A lysine on one of the target's helices sat at the centre of the modelled site, ringed by acidic and aromatic side chains from an antibody Fv. The target was an HTH iclR-type domain-containing protein, or possibly one domain of it, from a Candidatus Aenigmatarchaeota archaeon. Every structure and outcome here was computed, and none was measured in an experiment.

Target sequence: MDKKGHYRKTIKNVMQILSLLKKYDKTGELLTVSKISKLTGLHKWTVSRTLDLHMQSFVEITIPDGFEDVGLNIKFVRLRNPDITKEQVLRLLKLRTLTF

Starting antibody: VH: QVQLQQSGTELKKPGASVKISCKATGYTFTDYFMEWIKQRPGHGLEWIGEINPRNGKANYNENFKGKATFTANTSSNTVYMQLSSLTSEDSAVYYCARDDVGFFFAYWGQGTLVTVSA VL: DIVMTQSQKFMSTSVGDRVSVTCKASQNIMDDLAWYQEKPGQSPKTLIYSASTRFSGVPDRFTGSASGTDFTLTITNVQSEDLAEYFCQQANSYPYTFGGGTKLEIK

The predicted pose of the binder on its target:
């Protein structure tokens, strides 16, 4: 897969995760990395990398108190601004690509 | 096998209400939203709204607020749609469908015909 | 609301032909578009999602493509069982909206 193909795949992964976060926010349910992986069909590592590398400016990842102490890596994901649009996210992704 | 089984045909008078069921089998019921879609002859398809069966909360198309109400029963893996104050405009086939990632409706129920006639 | 327009309500073709069903979005929806097939007496079934990704079990003679806000479902080597109505649907923004449908007839 060439560089344009990797960029398009990254945008698709971001948009899939974004769509889930927006949908579940409308009904007040927080998503875990594991549930995002299950629903998208993306491997957990792909979900985690996508969140960390491409979505950190508009998502928040939290680990509930007490789960860290028992070795459970349960990460909840939410949008910092639930009203962010897919167009706004696309512009943020393109801006990062052009800067780097 | 994912299957969505809807309740049977309804014949109603104007002003009545109707409650349509959609029983889900073959997957974890609470993991996926359930969508409702209206199909009138000659008018195509119209999205009514969706329900999150895990917490029972719904998101309605503005055009159906006050008309449609969704509920879910996790004990029976069944979602319901109630239509109130029926008019001839409500005569249609109604589908439930499971929403999958990408917001496409991967699995559809068989449809429930509702006919509203004086 | 995003309007999805399928300008051709009816299309007629023959077995073995190539046919294209078109759908236009009233604004940019990226690739957030699905295609459904509704055969007579059956409920809709998913053919394509994300504009160009075939759903599981869909023959490769069905392909989806996009150019800007114009979306195309192409059926090659049309078979008699392709007699159906075809709908596009956008999932970019609430409320989700559908095209008016295109009925494909086989001569």
């Amino acid at each position: 897969m060439d560089k344009k193909g990797h960029y398009r795949k990254t945008i698709k992964n971001v948009m899939q995760i974004l769509s889930l976060l927006k949908k579940y926010d409308k009904t007040g349910e927080l998503l875990t990395v594991s549930k995002i992986s299950k629903l998208t069909g993306l491997h957990k590592w792909t979900v985690s990398r996508t969140l960390d590398l491409h979505m950190q400016s508009f998502v928040e990842i939290t680990i509930p108190d007490g789960f860290e102490d028992v070795g459970l890596n349960i990460k909840f994901v939410r949008l910092r601004n639930p009203d962010i649009t897919k167009e706004q996210v696309l512009r943020l992704l393109k801006l990062r690509t052009l800067t780097f | 096998q994912v299957q969505l089984q809807q309740s049977g045909t309804e014949l109603k008078k104007p002003g009545a209400s109707v409650k349509i069921s959609c029983k889900a089998t073959g997957y974890t019921f609470t993991d996926y939203f359930m969508e409702w879609i209206k199909q009138r002859p000659g008018h195509g398809l119209e999205w009514i709204g969706e329900i999150n069966p895990r917490n029972g909360k719904a998101n309605y198309n503005e055009n159906f607020k006050g008309k449609a109400t969704f509920t879910a029963n996790t004990s029976s893996n069944t979602v319901y749609m109630q239509l109130s104050s029926l008019t001839s405009e409500d005569s249609a086939v109604y589908y439930c469908a499971r929403d999958d990632v990408g917001f496409f409706f991967a699995y559809w129920g068989q449809g429930t015909l509702v006919t509203v006639s004086a | 609301d995003i309007v999805m327009t399928q300008s051709q309500k009816f299309m007629s073709t023959s077995v073995g032909d190539r046919v294209s069903v078109t759908c236009k979005a009233s604004q940019n929806i990226m690739d957030d578009l699905a295609w459904y097939q509704e055969k007579p007496g059956q409920s809709p079934k998913t053919l394509i999602y994300s504009a160009s990704t075939r759903f599981s079990g869909v023959p490769d003679r069905f392909t989806g493509s996009a150019s800007g806000t114009d979306f195309t479902l192409t059926i090659t080597n049309v078979q008699s069982e392709d007699l159906a109505e075809y709908f596009c649907q956008q999932a970019n923004s609430y409320p989700y909206t559908f095209g008016g449908g295109t009925k494909l007839e086989i001569k």

Counting sequentially along each chain, with no antibody numbering scheme, that lysine was Lys23. It formed salt bridges with heavy Glu35, Glu50 and Asp99 and a hydrogen bond with light Tyr96. Each variant was built on, and compared with, the best design so far, called the reference.

## Light M30W

Light M30W, in CDR-L1, ranked better and became the reference. Methionine had rested against the target's Met15, Lys86 and Leu90. Tryptophan kept those neighbours and added packing and a hydrogen bond with Glu87. Its broad ring and polar NH probably suited this mix of greasy and charged surface.

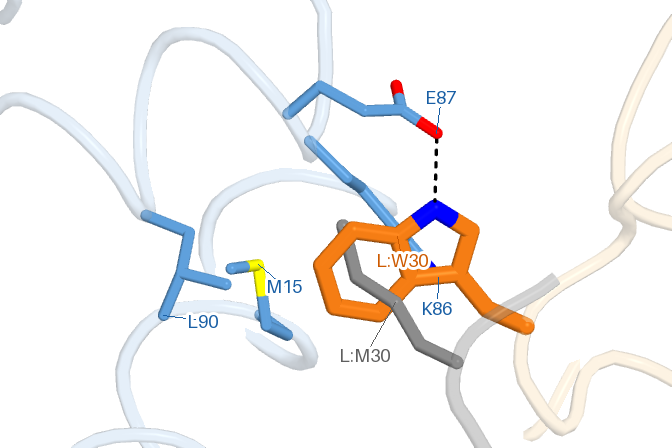
Light M30W by the target's Met15, Lys86, Glu87 and Leu90, with the old side chain gray, the new one orange and target residues blue. Dashes in these pictures mark polar contacts in a single prediction; only those that persist from model to model count as bonds in the text.

## Heavy G102I

Heavy G102I was predicted to be helpful and was carried forward. This CDR-H3 glycine had made no lasting contact, whereas isoleucine reached the target's Gln16, Leu20 and Thr40, plausibly filling empty space. Its neighbours adjusted: heavy Val101 left Leu39 and Thr40 to lie against Ser19, Leu20 and Lys23, and heavy Phe103 lost touch with Ser19.

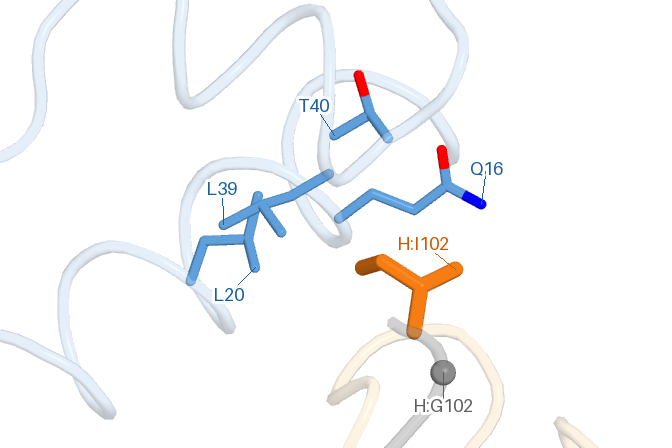
Heavy G102I with the target's Gln16, Leu20, Leu39 and Thr40.

## Heavy F33R

Heavy F33R ranked far worse. The CDR-H1 phenylalanine had covered the target's Lys23, Tyr24 and Thr27. With arginine the antibody adopted a different pose, placing the new side chain against the target's Phe100 and near Lys4. Swapping a ring for a positive charge beside Lys23 may have undermined the original arrangement.

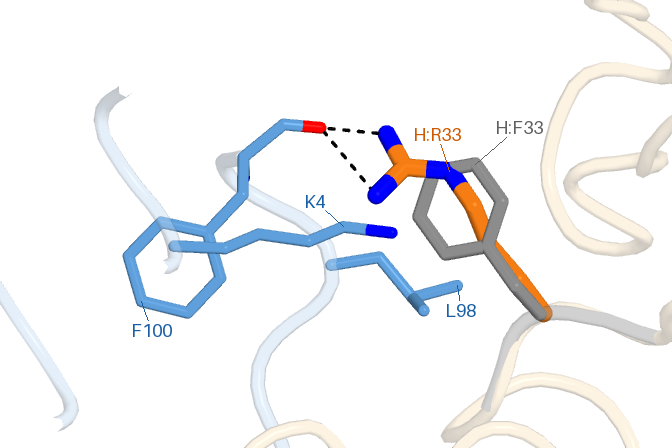
Heavy F33R with the target's Lys4, Leu98 and Phe100, the old binder laid onto the new pose.

## Heavy V101W

Heavy V101W was expected to hurt. Tryptophan kept valine's contacts with the target's Ser19, Leu20 and Lys23, reached Leu39 and Thr40, and hydrogen-bonded to Gln16. Heavy Tyr32 also met Lys38, but heavy Asp31 lost its backbone hydrogen bond to Tyr24 and its salt bridge to Lys35. The bulky ring seems to have gained contacts at another loop's expense.

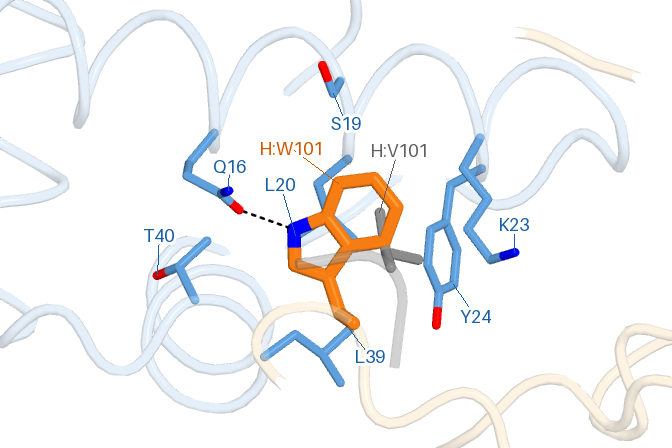
Heavy V101W among the target's Gln16, Ser19, Leu20, Lys23, Leu39 and Thr40.

## Heavy F104R

Heavy F104R ranked better, joining the two mutations already kept in a new reference. Phenylalanine had no stable contact with the target, and arginine only brought a positive charge near the target's Lys23, which would normally be unfavorable. The contacts did not explain the gain.

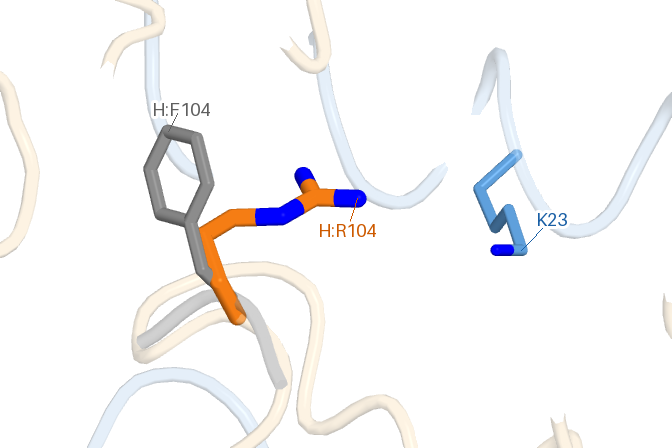
Heavy F104R and the target's Lys23.

## Heavy K57W

In CDR-H2, heavy K57W was predicted to be harmful. Lysine had leaned on the target's Thr27. Tryptophan did too, while also packing against Lys26 and hydrogen-bonding to its backbone. The extra contacts brought no benefit and left the decline unexplained.

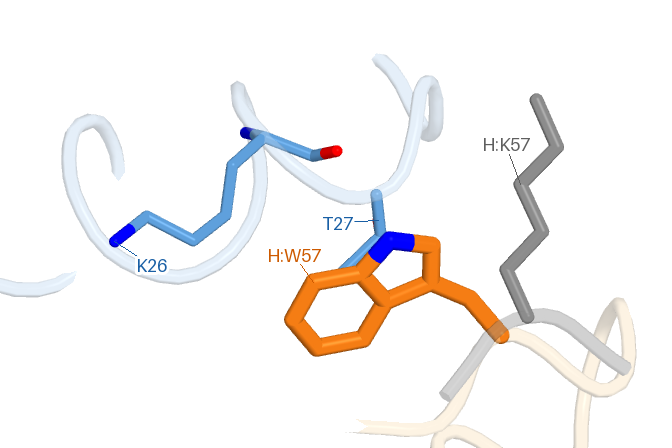
Heavy K57W beside the target's Lys26 and Thr27.

## Light Y94N

Light Y94N ranked about level, so the reference stood. The CDR-L3 tyrosine had lain against the target's Lys26, and asparagine offered that lysine a hydrogen bond instead. One modest interaction apparently substituted for another.

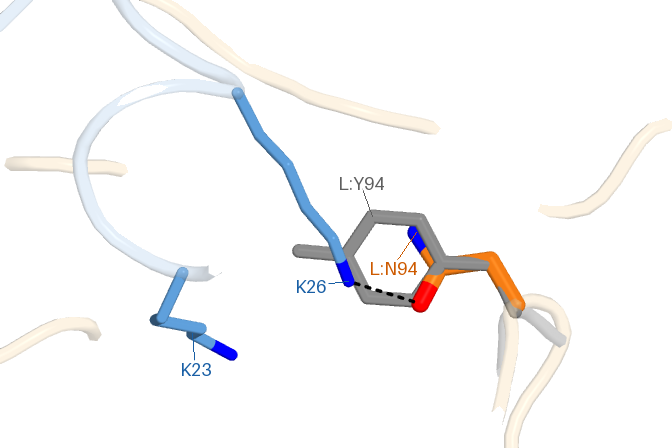
Light Y94N with the target's Lys23 and Lys26.

## Heavy R54G

Heavy R54G was predicted to be harmless, though not worth keeping. This CDR-H2 arginine had packed against the target's Glu29 and formed a salt bridge with it, but also sat near the positive Lys35. Glycine gave up all of this, so attraction and repulsion may have roughly cancelled, or both may have been weak.

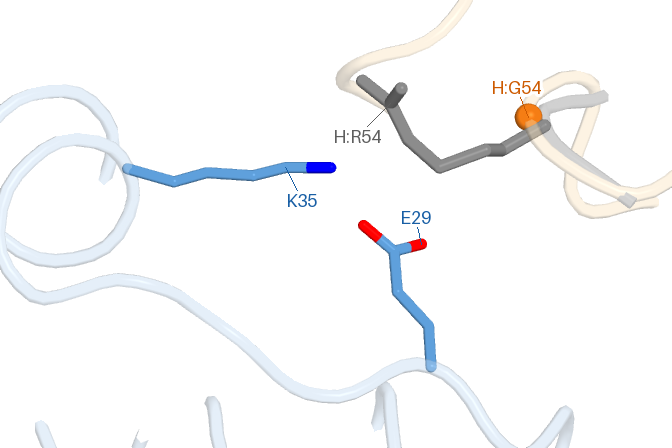
Heavy R54G with the target's Glu29 and Lys35.

## Heavy I102F

Heavy I102F ranked worse. In the reference, isoleucine touched the target's Gln16 and Thr40, while phenylalanine kept only Thr40. Since isoleucine also outranked glycine, this spot seemed to suit a compact, branched hydrophobe better than either a gap or a flat ring.

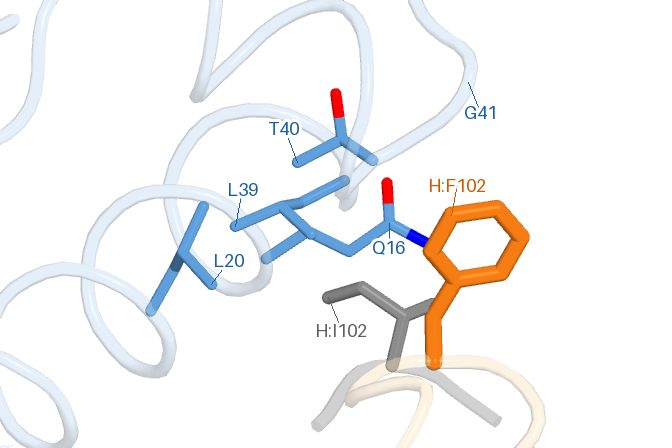
Heavy I102F with the target's Gln16, Leu20, Leu39 and Thr40.

## Heavy V101I

Heavy V101I was expected to hurt. Isoleucine preserved valine's packing on the target's Ser19, Leu20 and Lys23 and extended it to Tyr24. No lost contact accounted for the result, but together with the tryptophan variant it suggested a snug space where even one more carbon was unwelcome.

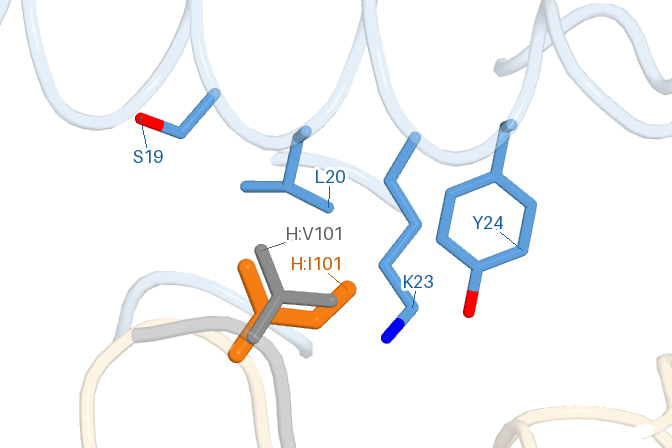
Heavy V101I against the target's Ser19, Leu20, Lys23 and Tyr24.

## Heavy T28E

Heavy T28E left the ranking essentially unchanged. The CDR-H1 threonine had hydrogen-bonded to the target's Lys38. Glutamate only grazed that lysine and formed no salt bridge, a reminder that nearby opposite charges do not always pair.

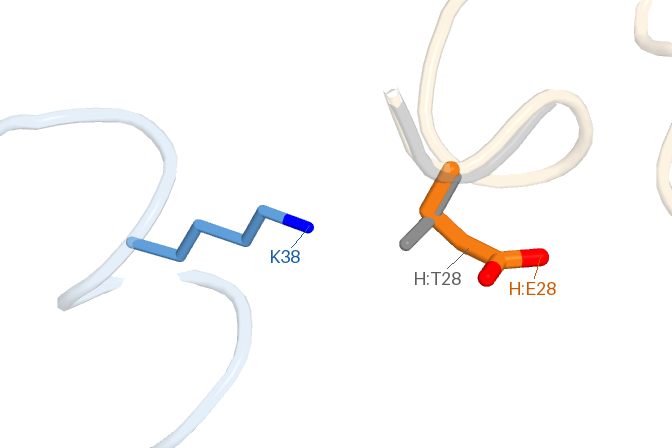
Heavy T28E near the target's Lys38.

## Heavy V101R

Heavy V101R ranked far worse. Compared with valine, arginine traded the target's Ser19 for Leu39, kept Leu20 and Lys23, and pressed its charge close to Lys23. Heavy Thr28 lost its bond to Lys38, heavy Asp31 stopped packing on Lys35, and heavy Arg104 was no longer near Lys23. New contacts from heavy Asn59, light Trp30 and light Asn92 did not compensate. Repulsion probably compounded the problem of size.

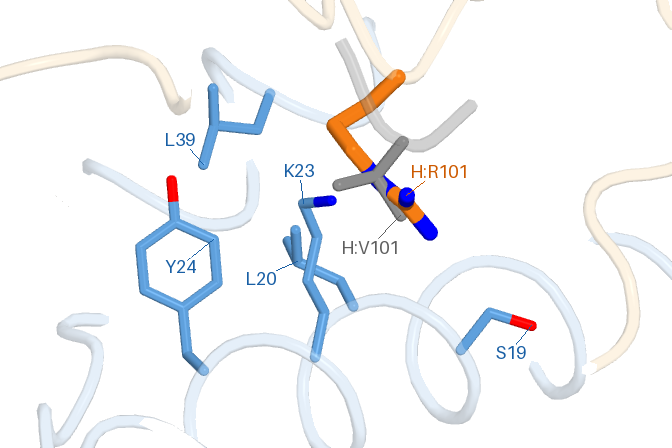
Heavy V101R with the target's Ser19, Leu20, Lys23 and Leu39.

## Light Y96K

Light Y96K was predicted to be harmful. The CDR-L3 tyrosine's hydrogen bond to the target's Lys23 gave way to two lysines side by side, a likely source of the penalty. Light Asn92 gained a hydrogen bond to the target's Lys86, but light Asp32 lost its salt bridge there, and heavy Thr28 let go of Lys38.

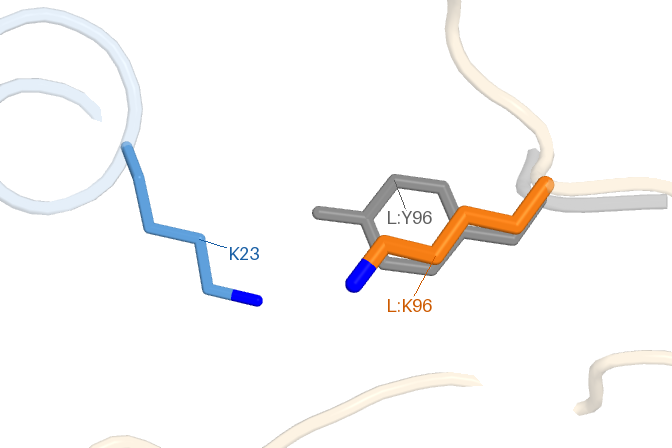
Light Y96K and the target's Lys23.

## Heavy T28Y

With heavy T28Y, the ranking hardly moved. Like glutamate, tyrosine gave up threonine's hydrogen bond and merely brushed the target's Lys38. Two very different replacements thus suggested that this bond contributed little.

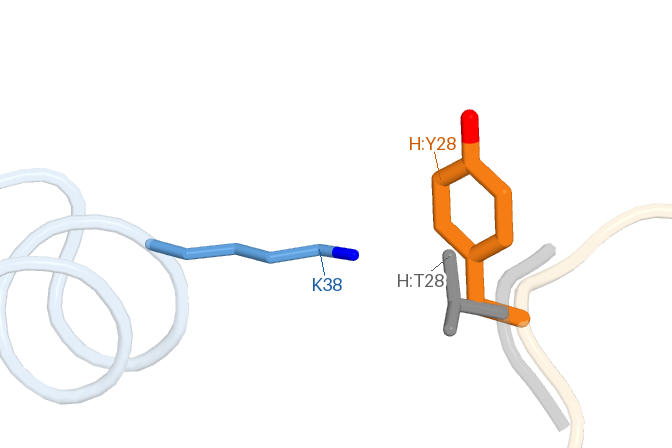
Heavy T28Y near the target's Lys38.

## Heavy D31N

Heavy D31N ranked worse. Asparagine retained aspartate's backbone hydrogen bond to the target's Tyr24 and its packing on Lys35, but lost the salt bridges to Lys35 and Lys38. Heavy Thr28 also lost its bond to Lys38. Because the two side chains are so similar in shape, the missing negative charge was the likeliest cause.

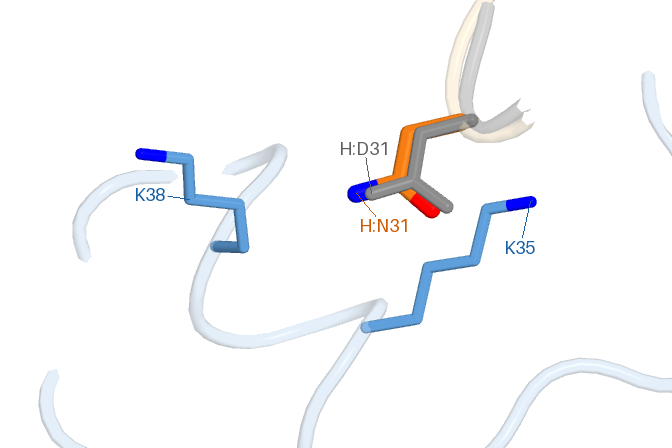
Heavy D31N with the target's Lys35 and Lys38.

## Light Y94Q

Light Y94Q was predicted to be harmless, with no gain either. Glutamine lay against the target's Lys26 as tyrosine had. Taken with the asparagine variant, this suggested that no aromatic ring was needed here.

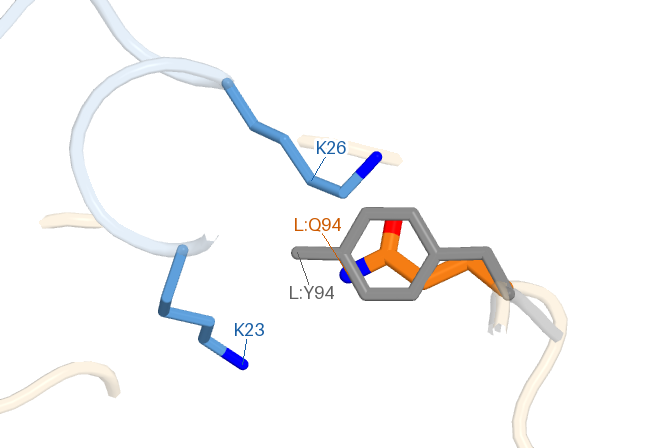
Light Y94Q with the target's Lys23 and Lys26.

## Heavy R54H

Heavy R54H ranked on a par with the reference. Histidine still touched the target's Glu29, but shed both arginine's salt bridge and its unfavorable closeness to Lys35. As with glycine, the net effect appeared negligible.

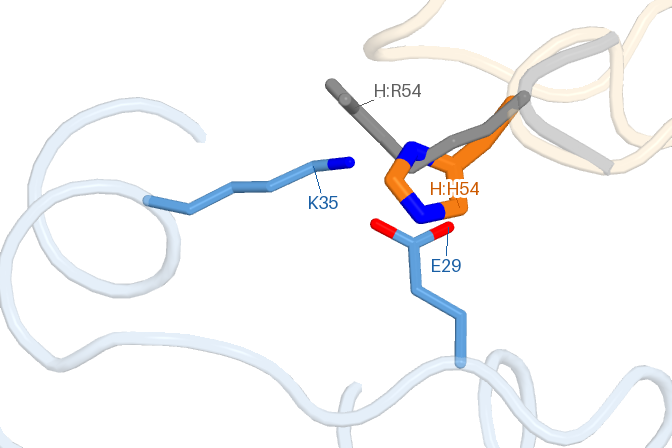
Heavy R54H with the target's Glu29 and Lys35.

## Heavy R54N

Heavy R54N was expected neither to help nor to hurt. Asparagine packed on the target's Glu29, replaced the salt bridge with a hydrogen bond, and brought no charge near Lys35. Every residue tried here fared alike, pointing to a tolerant position.

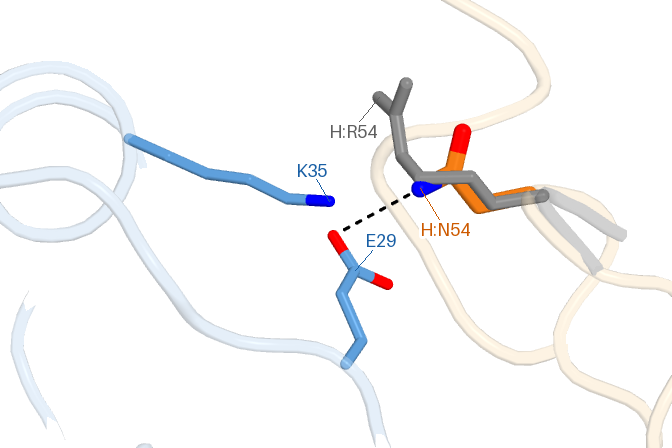
Heavy R54N with the target's Glu29 and Lys35.

## What the predictions favor

The best design overall carried light M30W + heavy G102I + heavy F104R. It ranked far better than the starting antibody, and its interface was predicted with confidence.

Final antibody: VH: QVQLQQSGTELKKPGASVKISCKATGYTFTDYFMEWIKQRPGHGLEWIGEINPRNGKANYNENFKGKATFTANTSSNTVYMQLSSLTSEDSAVYYCARDDVIFRFAYWGQGTLVTVSA VL: DIVMTQSQKFMSTSVGDRVSVTCKASQNIWDDLAWYQEKPGQSPKTLIYSASTRFSGVPDRFTGSASGTDFTLTITNVQSEDLAEYFCQQANSYPYTFGGGTKLEIK

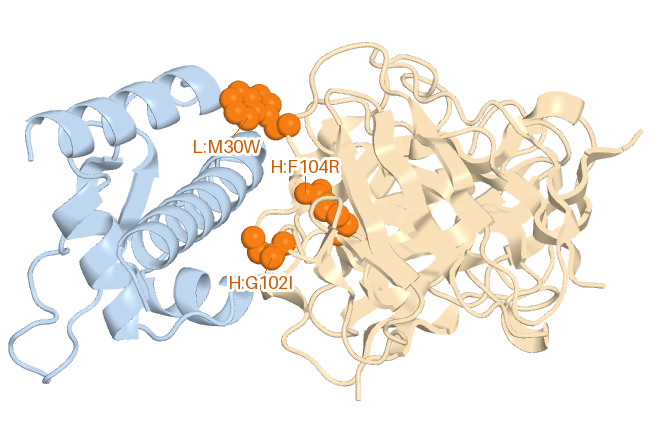
The whole final complex, with the target pale blue, the binder pale orange and side chains that differ from the start as orange spheres.

The predictions favored surrounding the target's Lys23 with the ring of heavy Phe33, the hydrogen bond of light Tyr96, and the acids heavy Glu35, Glu50 and Asp99, though those acids were never varied. They also favored a negative charge at heavy 31, facing the target's Lys35 and Lys38.

Elsewhere, fit appeared to matter most: a small valine at heavy 101 against the target's Ser19, Leu20 and Lys23, a branched isoleucine at heavy 102 between Gln16 and Thr40, and a broad tryptophan at light 30 over Lys86, Glu87 and Leu90. Heavy 28, heavy 54 and light 94 tolerated everything tried.

The changes to avoid, by these predictions, were extra bulk at heavy 101, phenylalanine at heavy 102, tryptophan at heavy 57, and positive charge at heavy 33, heavy 101 or light 96. Heavy Arg104 was the unexplained exception to keeping new positive charge away from the target's Lys23.